The target is small ribosomal subunit protein bS6 from Actinomycetota: MGSREDRRRRKIDTYEVMLIVIPELDEEQVENTVGRFRTIIERTGGEVGDQNNWGRRKLAYEIDHRTDGFYFVMEFTAGERTLVELKRILRVSDDVLRHMVVKLPENYAAKTLSEEATAEVAG

The starting design is a 93-residue minibinder: HWTLEGILEMARILGLRLTQKFGVEDLVESAKEYMEEIVRALERGGPGAEEVFEEMVSMVGARLSPERAEEARQFARQVVDNLREMVEELLRQ

Here is the predicted structure of the unmutated complex.
């Protein structure tokens, strides 16, 4: 059995988190909310990748009197600790209307890294 | 507490993300409809969700190389697995 640190390093996977943030927040408040999640990922050993702000979008179904929300997508790498902590915090955050964490295919992330590594070696 | 409306909204948005991620945005309305039907089939508890899933992935995959089609299928599988957990939690309330 490896050390606690070695086990965490061995199980790194790539994920996306999709967030719907309540429409009552202004842009600064949305940035603060997303920044908090980014910090949690980094503090627990994960790494934030691509981030996409899809902006304010209409909901097809009214939820709790809201007809729109702010949609934000963030790719990140994470071990078990990061994933557990991020999901826990997302569940209790009042500013997050809905969220989902989706594991990305291994070939998707590995192929991208391999292409960059090949270019670096060739250069 | 989860609501069916909340889960359906998630499903529609994830249908949109699927089409954007794989560059098939002209399929967005169909993808949203497939995702909603998957959630409704999961709520019913019958076997229909997998058939709808395969139709959706086939539609998207027909526009893609085999490698990208497999990536789209794996992404969609992860999404549906999450939606299943949400529906199961809803049914326990």
């Amino acid at each position: 059995m490896g050390s606690r640190e070695d086990r965490r390093r061995r199980k790194i996977d790539t994920y996306e988190v999709m967030l719907i943030v309540i429409p009552e927040l202004d842009e600064e408040q949305v940035e603060n909310t997303v920044g908090r999640f980014r910090t949690i990922i980094e503090r627990t050993g994960g790494e934030v990748g691509d981030q996409n702000n899809w902006g304010r979008r209409k909901l097809a179904y009214e939820i709790d009197h809201r007809t729109d929300g702010f949609y934000f997508v963030m790719e990140f790498t994470a071990g078990e600790r990061t994933l557990v902590e991020l999901k826990r915090i997302l569940r209790v955050s009042d500013d997050v209307l809905r969220h989902m964490v989706v594991k990305l295919p291994e070939n998707y992330a590995a192929k991208t890294l391999s292409e960059e590594a090949t270019a670096e070696v060739a250069g | 507490h989860w609501t069916l409306e909340g889960i359906l909204e998630m499903a529609r948005i994830l249908g949109l993300r699927l089409t954007q991620k794989f560059g098939v945005e002209d399929l967005v309305e169909s993808a949203k409809e497939y995702m909603e039907e998957i959630v409704r089939a999961l709520e019913r508890g019958g076997p229909g969700a997998e058939e709808v899933f395969e139709e959706m992935v086939s539609m998207v995959g027909a526009r893609l190389s085999p490698e990208r089609a497999e990536e789209a299928r794996q992404f969609a599988r992860q999404v549906v697995d999450n939606l299943r957990e949400m529906v199961e939690e809803l049914l326990r309330q």

The site is a sheet and its flanking loops. Target Met18, Ile20, Met100 and Val102 form a nonpolar patch, bordered by Glu16, Glu75, Trp54, Arg98 and the loop from Leu59 to Ile63. The binder covers it mainly with helices 1 and 4. All structures and outcomes here are computed, and none is measured.

Trial 1 changes binder Glu9 to Leu. In helix 1, the glutamate rests against target Leu59 and Ala60 and hydrogen-bonds to Tyr71 and the Ala60 backbone. Predicted binding after the substitution is far weaker than for the starting design. No reliable pose emerges, but leucine cannot make those hydrogen bonds, which probably explains the loss.

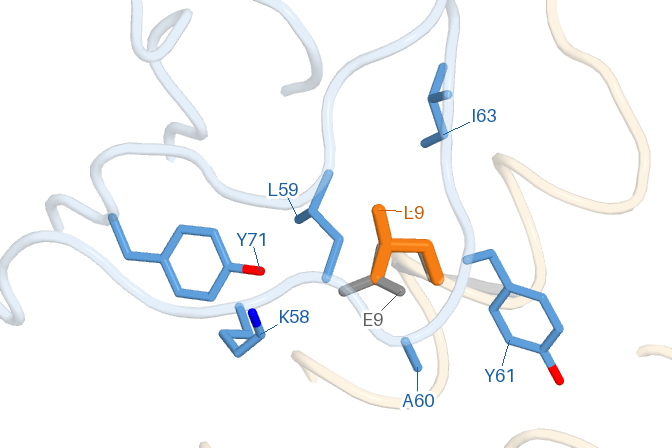
Glu9 to Leu, overlaid on the earlier pose, with the old side chain gray, the new one orange and target residues, including Ala60 and Tyr71, blue. The close-ups each come from a single predicted structure, whose polar contacts are dashed; the text counts only contacts that most of the models share.

Trial 2 changes binder Arg12 to Asp, at a helix 1 position without steady target contact. The substitution makes the design bind worse in the prediction. Its placement is uncertain, and the contacts do not explain the result.

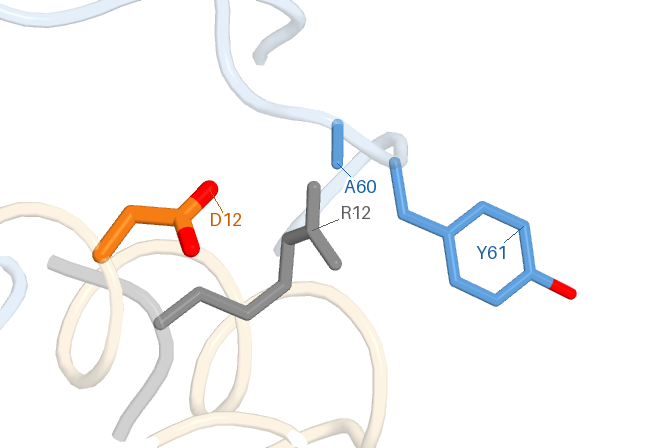
Arg12 to Asp, with target Ala60 and Tyr61.

Trial 3 combines binder Trp2 to Tyr and Leu83 to Met. The loop tryptophan touches target Arg98, and the helix 4 leucine touches Met100. With both introduced, predicted affinity falls sharply. The complex cannot be modelled with confidence, and neither substitution can be blamed alone.

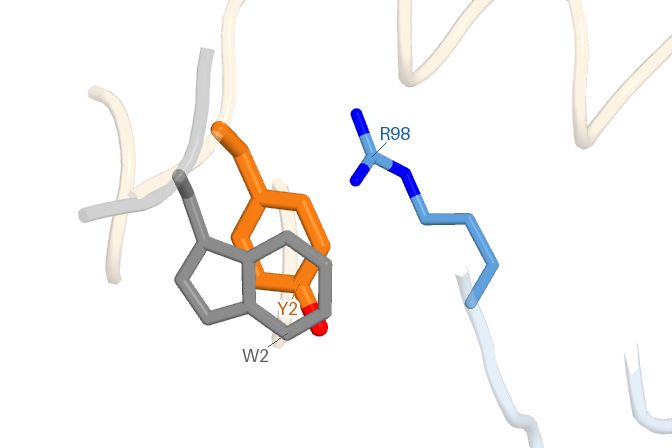
Trp2 to Tyr, with target Arg98.

Trial 4 changes binder Glu9 to Phe, replacing the partner of target Ala60 and Tyr71 with an aromatic ring. Modelled binding drops steeply, and there is no dependable pose. Like leucine, phenylalanine offers nonpolar bulk where the target appears to need a hydrogen-bond acceptor.

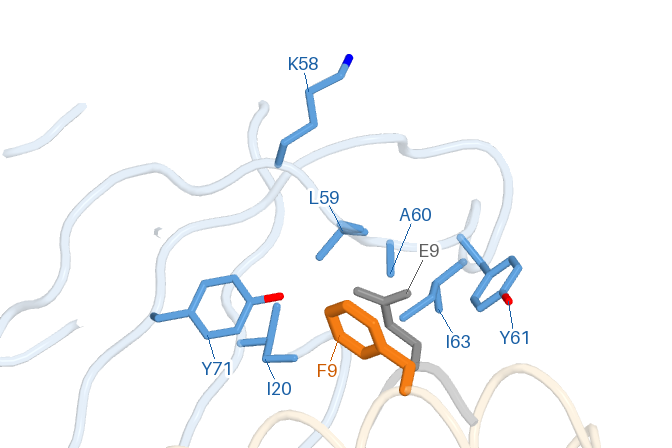
Glu9 to Phe, with target Leu59, Ala60, Tyr61 and Tyr71.

Trial 5 pairs binder Glu9 to Asp, shortening that same side chain, with Glu36 to Met, at a helix 2 position lacking steady contact. The pair is predicted to be a setback. Asp9 keeps the bond to the target's Ala60 backbone but loses Tyr71 and Leu59, while Met36 stays unengaged. Shorter reach is a plausible cause, though it is not isolated.

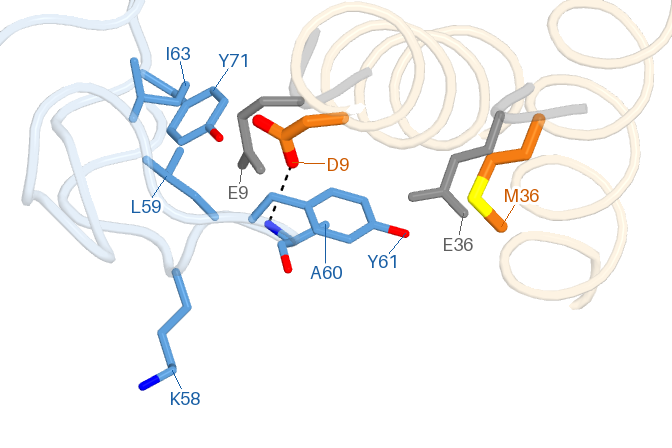
Glu9 to Asp and Glu36 to Met, with target Leu59, Ala60, Tyr61 and Tyr71.

Trial 6 changes binder Phe75 to Tyr in helix 4, where the ring lies against target Val102 and Leu104. Following the substitution, the design is expected to bind far more tightly, and it becomes the current lead. Tyr75 keeps both contacts and hydrogen-bonds to target Glu16, although binder Gln78 leaves Val102. The hydroxyl probably helps by reaching the polar rim while the ring stays seated.

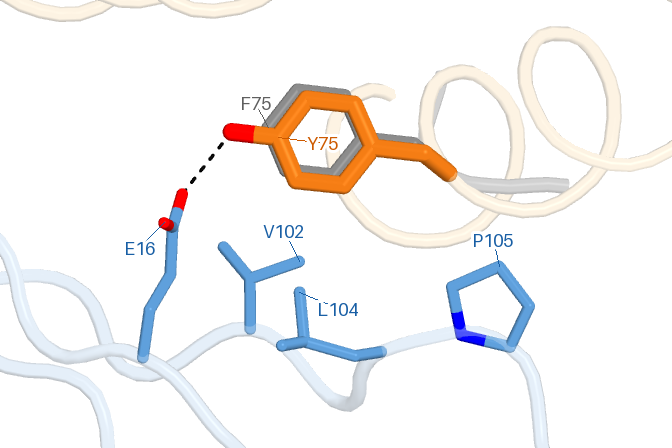
Phe75 to Tyr, with target Glu16, Val102 and Leu104.

Trial 7 changes binder Gly6 to Glu. This helix 1 glycine only grazes target Ile63 and Arg98. Computed binding after the substitution is weaker than for the current lead. Glu6 touches both residues and forms a salt bridge with Arg98, while binder Ile13 trades target Trp54 for Ile20. Fitting in a side chain may nudge the helix, at a cost the bridge does not repay.

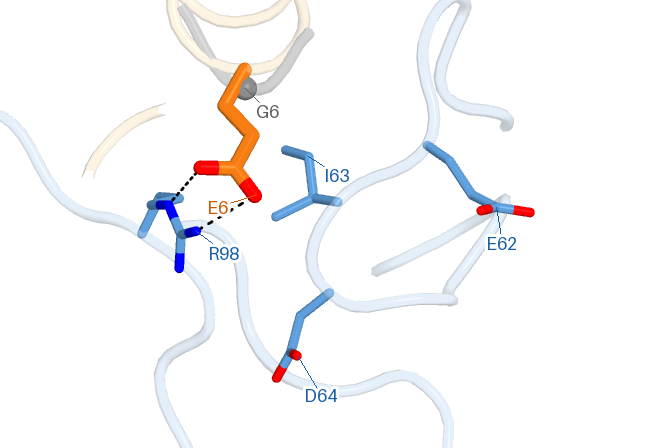
Gly6 to Glu, with target Ile63 and Arg98.

Trial 8 changes binder Leu14 to Lys, where helix 1 meets target Met100. This makes the design bind much worse in the model. Lys14 forms a salt bridge with target Glu16 and lies against Met18 and Met100. Burying a charge among methionines probably costs more than the pairing returns.

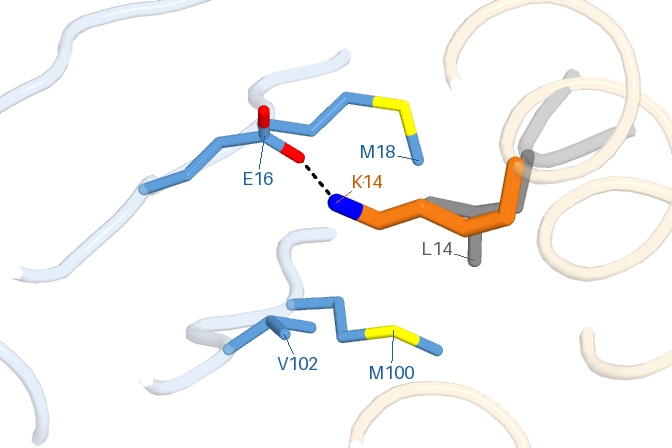
Leu14 to Lys, with target Glu16, Met18 and Met100.

Trial 9 combines binder Ile13 to Ala and Leu14 to Met. The isoleucine touches target Met18, Trp54 and Tyr71, and the leucine touches Met100. With both introduced, predicted affinity rises greatly, and both join the current lead. Ala13 retains Met18 and Tyr71, Met14 spans Met18 and Met100, and binder Thr3 gains a hydrogen bond to target Arg98. A small residue beside a flexible one may seat the helix better, but their contributions cannot be separated.

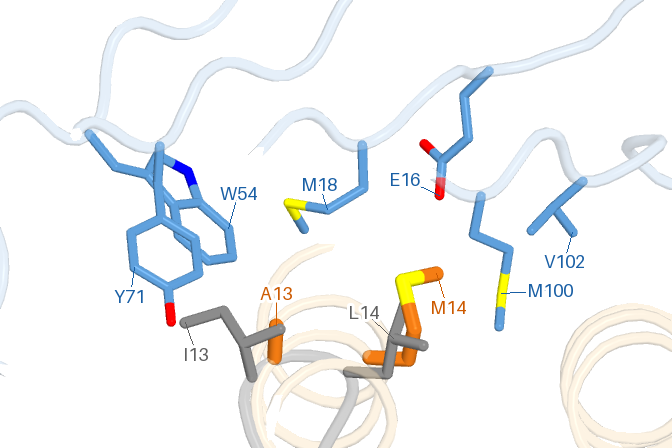
Ile13 to Ala and Leu14 to Met, with target Met18, Trp54, Tyr71 and Met100.

Trial 10 changes binder Arg63 to Thr in helix 3 and Ser65 to Arg in the following loop. Neither original residue holds a target contact. Given these substitutions, modelled binding stays about level, and they are not kept. The new side chains also make no lasting contact, which probably explains the indifference.

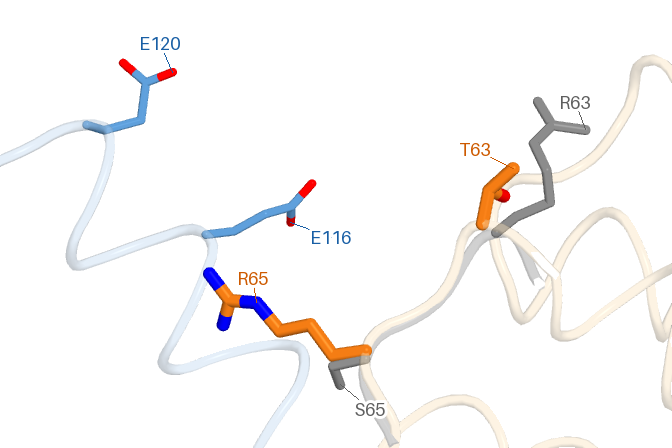
Arg63 to Thr and Ser65 to Arg, with target Glu116 and Glu120.

Trial 11 changes binder Leu8 to Phe, where helix 1 leans on target Tyr61. The prediction suggests a wash, so leucine stays. Phe8 touches the same tyrosine, which seems about equally served by either nonpolar side chain.

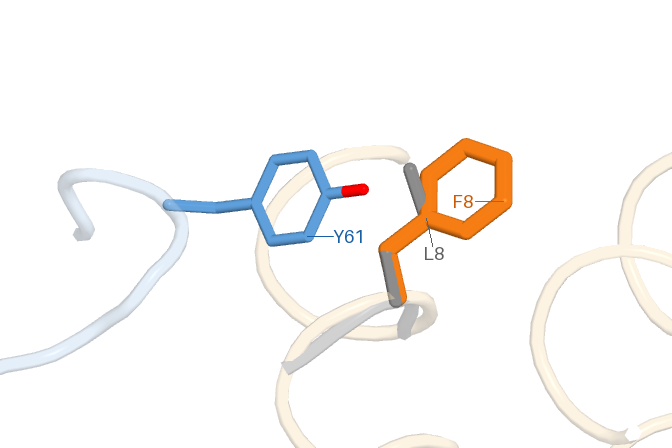
Leu8 to Phe, with target Tyr61.

Trial 12 changes binder Asn82 to His. In helix 4, the asparagine touches target Met100 and hydrogen-bonds to the Val101 backbone. Following the substitution, the design is expected to bind far less tightly. His82 keeps both interactions, so its contacts do not explain the loss. The larger ring may disturb the fit, as binder Arg68 now approaches the similarly charged target Lys111.

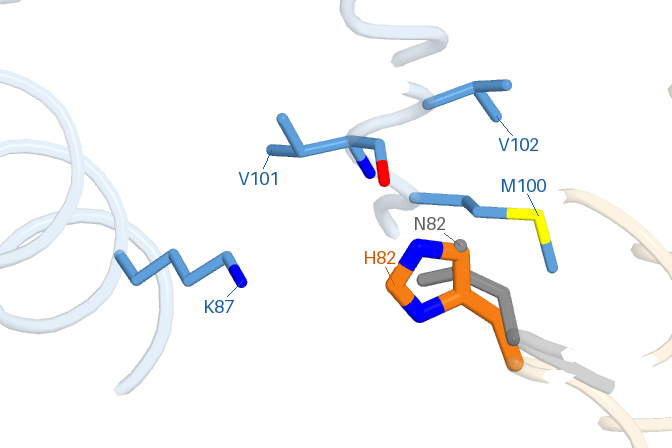
Asn82 to His, with target Met100 and Val101.

Trial 13 changes binder Leu16 to Glu, where helix 1 touches target Trp54. Predicted binding after the substitution is stronger, and the variant becomes the current lead. The glutamate still lies against Trp54 and adds a salt bridge to target Arg57. It likely suits this edge because its carbon stem preserves packing while its tip pairs with the arginine.

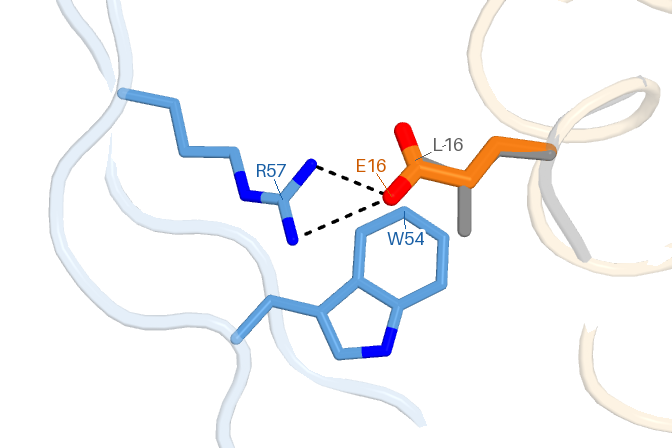
Leu16 to Glu, with target Trp54 and Arg57.

Trial 14 combines binder Lys21 to Asp and Glu36 to Arg. The helix 1 lysine forms salt bridges with target Glu16 and Glu75 and touches Tyr108; in the current lead, Glu36 hydrogen-bonds to target Tyr61. The pair makes the design bind much worse in the prediction. Asp21 faces both target glutamates, Arg36 has no steady partner, and binder Arg40 loses its bond to Tyr61. Repulsion is a likely contributor, but the losses at Tyr61 may matter too.

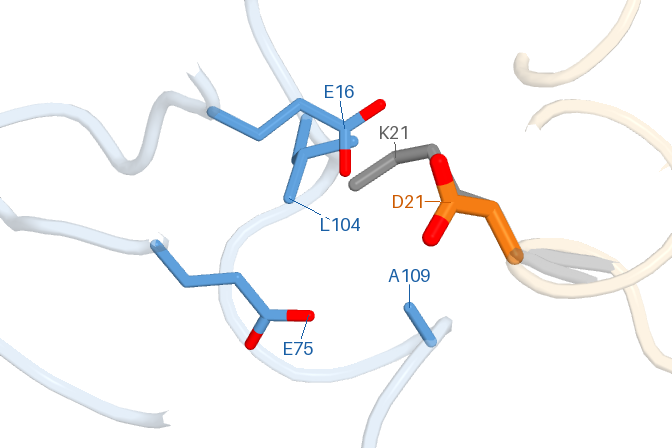
Lys21 to Asp, with the old binder overlaid on the new pose beside target Glu16 and Glu75.

Trial 15 changes binder Met86 to Tyr, at a helix 4 contact with target Met100. With tyrosine introduced, computed affinity holds roughly steady, and methionine is retained. Tyr86 keeps the contact and hydrogen-bonds to the target's His99 backbone, perhaps merely replacing a bond to water.

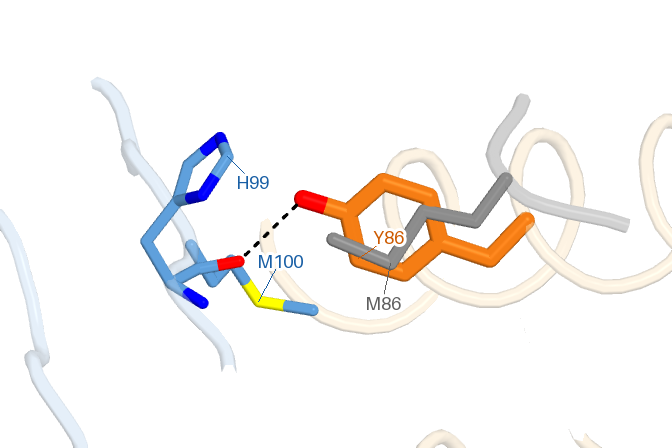
Met86 to Tyr, with target His99 and Met100.

Trial 16 changes binder Glu71 to Met, where helix 4 meets target Pro105. Modelled binding stays about level, leaving the current lead unchanged. Met71 touches both Pro105 and Asn107, but extra packing on this peripheral loop apparently adds little.

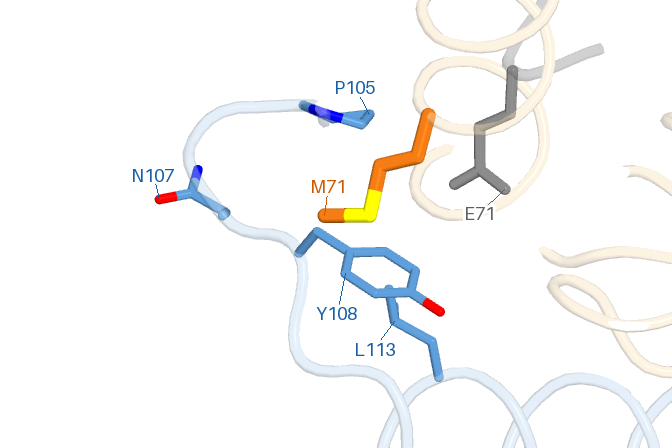
Glu71 to Met, with target Pro105 and Asn107.

Trial 17 changes binder Leu83 to Arg, at another helix 4 contact with target Met100. This is predicted to be a major setback. Arg83 finds no steady partner, the binder shifts, and its Lys21 no longer packs against target Glu16. A long, charged side chain probably fits poorly in this nonpolar spot.

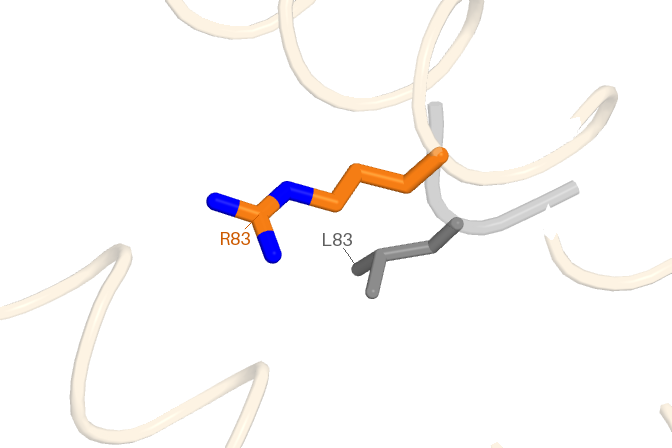
Leu83 to Arg, with the old binder overlaid on the new pose.

The best design of the series carries Ile13 to Ala, Leu14 to Met, Leu16 to Glu and Phe75 to Tyr. It is predicted to bind far better than the starting design, with a confidently modelled interface.

Its sequence is: HWTLEGILEMARAMGERLTQKFGVEDLVESAKEYMEEIVRALERGGPGAEEVFEEMVSMVGARLSPERAEEARQYARQVVDNLREMVEELLRQ

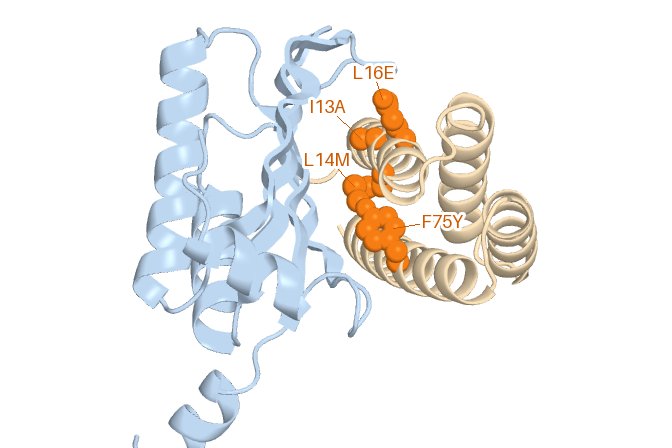
The final complex, with the target pale blue, the binder pale orange and side chains that differ from the start as orange spheres.

The predictions favor a binder that covers target Met18 and Met100 with nonpolar side chains and matches the polar groups around them. Binder Met10, Leu83 and the jointly tested Ala13 and Met14 supply that cover. At the rim, the preferred binder residues are Glu9 for the target's Ala60 backbone and Tyr71, Tyr75 for target Glu16, and glutamate at position 16 for target Arg57. The models also support keeping binder Lys21 opposite the target's acidic pair, Asn82 beside the Val101 backbone, and glycine at position 6.

Binder positions 8, 63, 65, 71 and 86 tolerate the substitutions tried, without clear gain. The predictions disfavor nonpolar residues at 9, positive charge at 14 or 83, aspartate at 12 and histidine at 82. An added salt bridge or hydrogen bond is no guarantee of improvement, and appears most useful where it preserves the packing already there.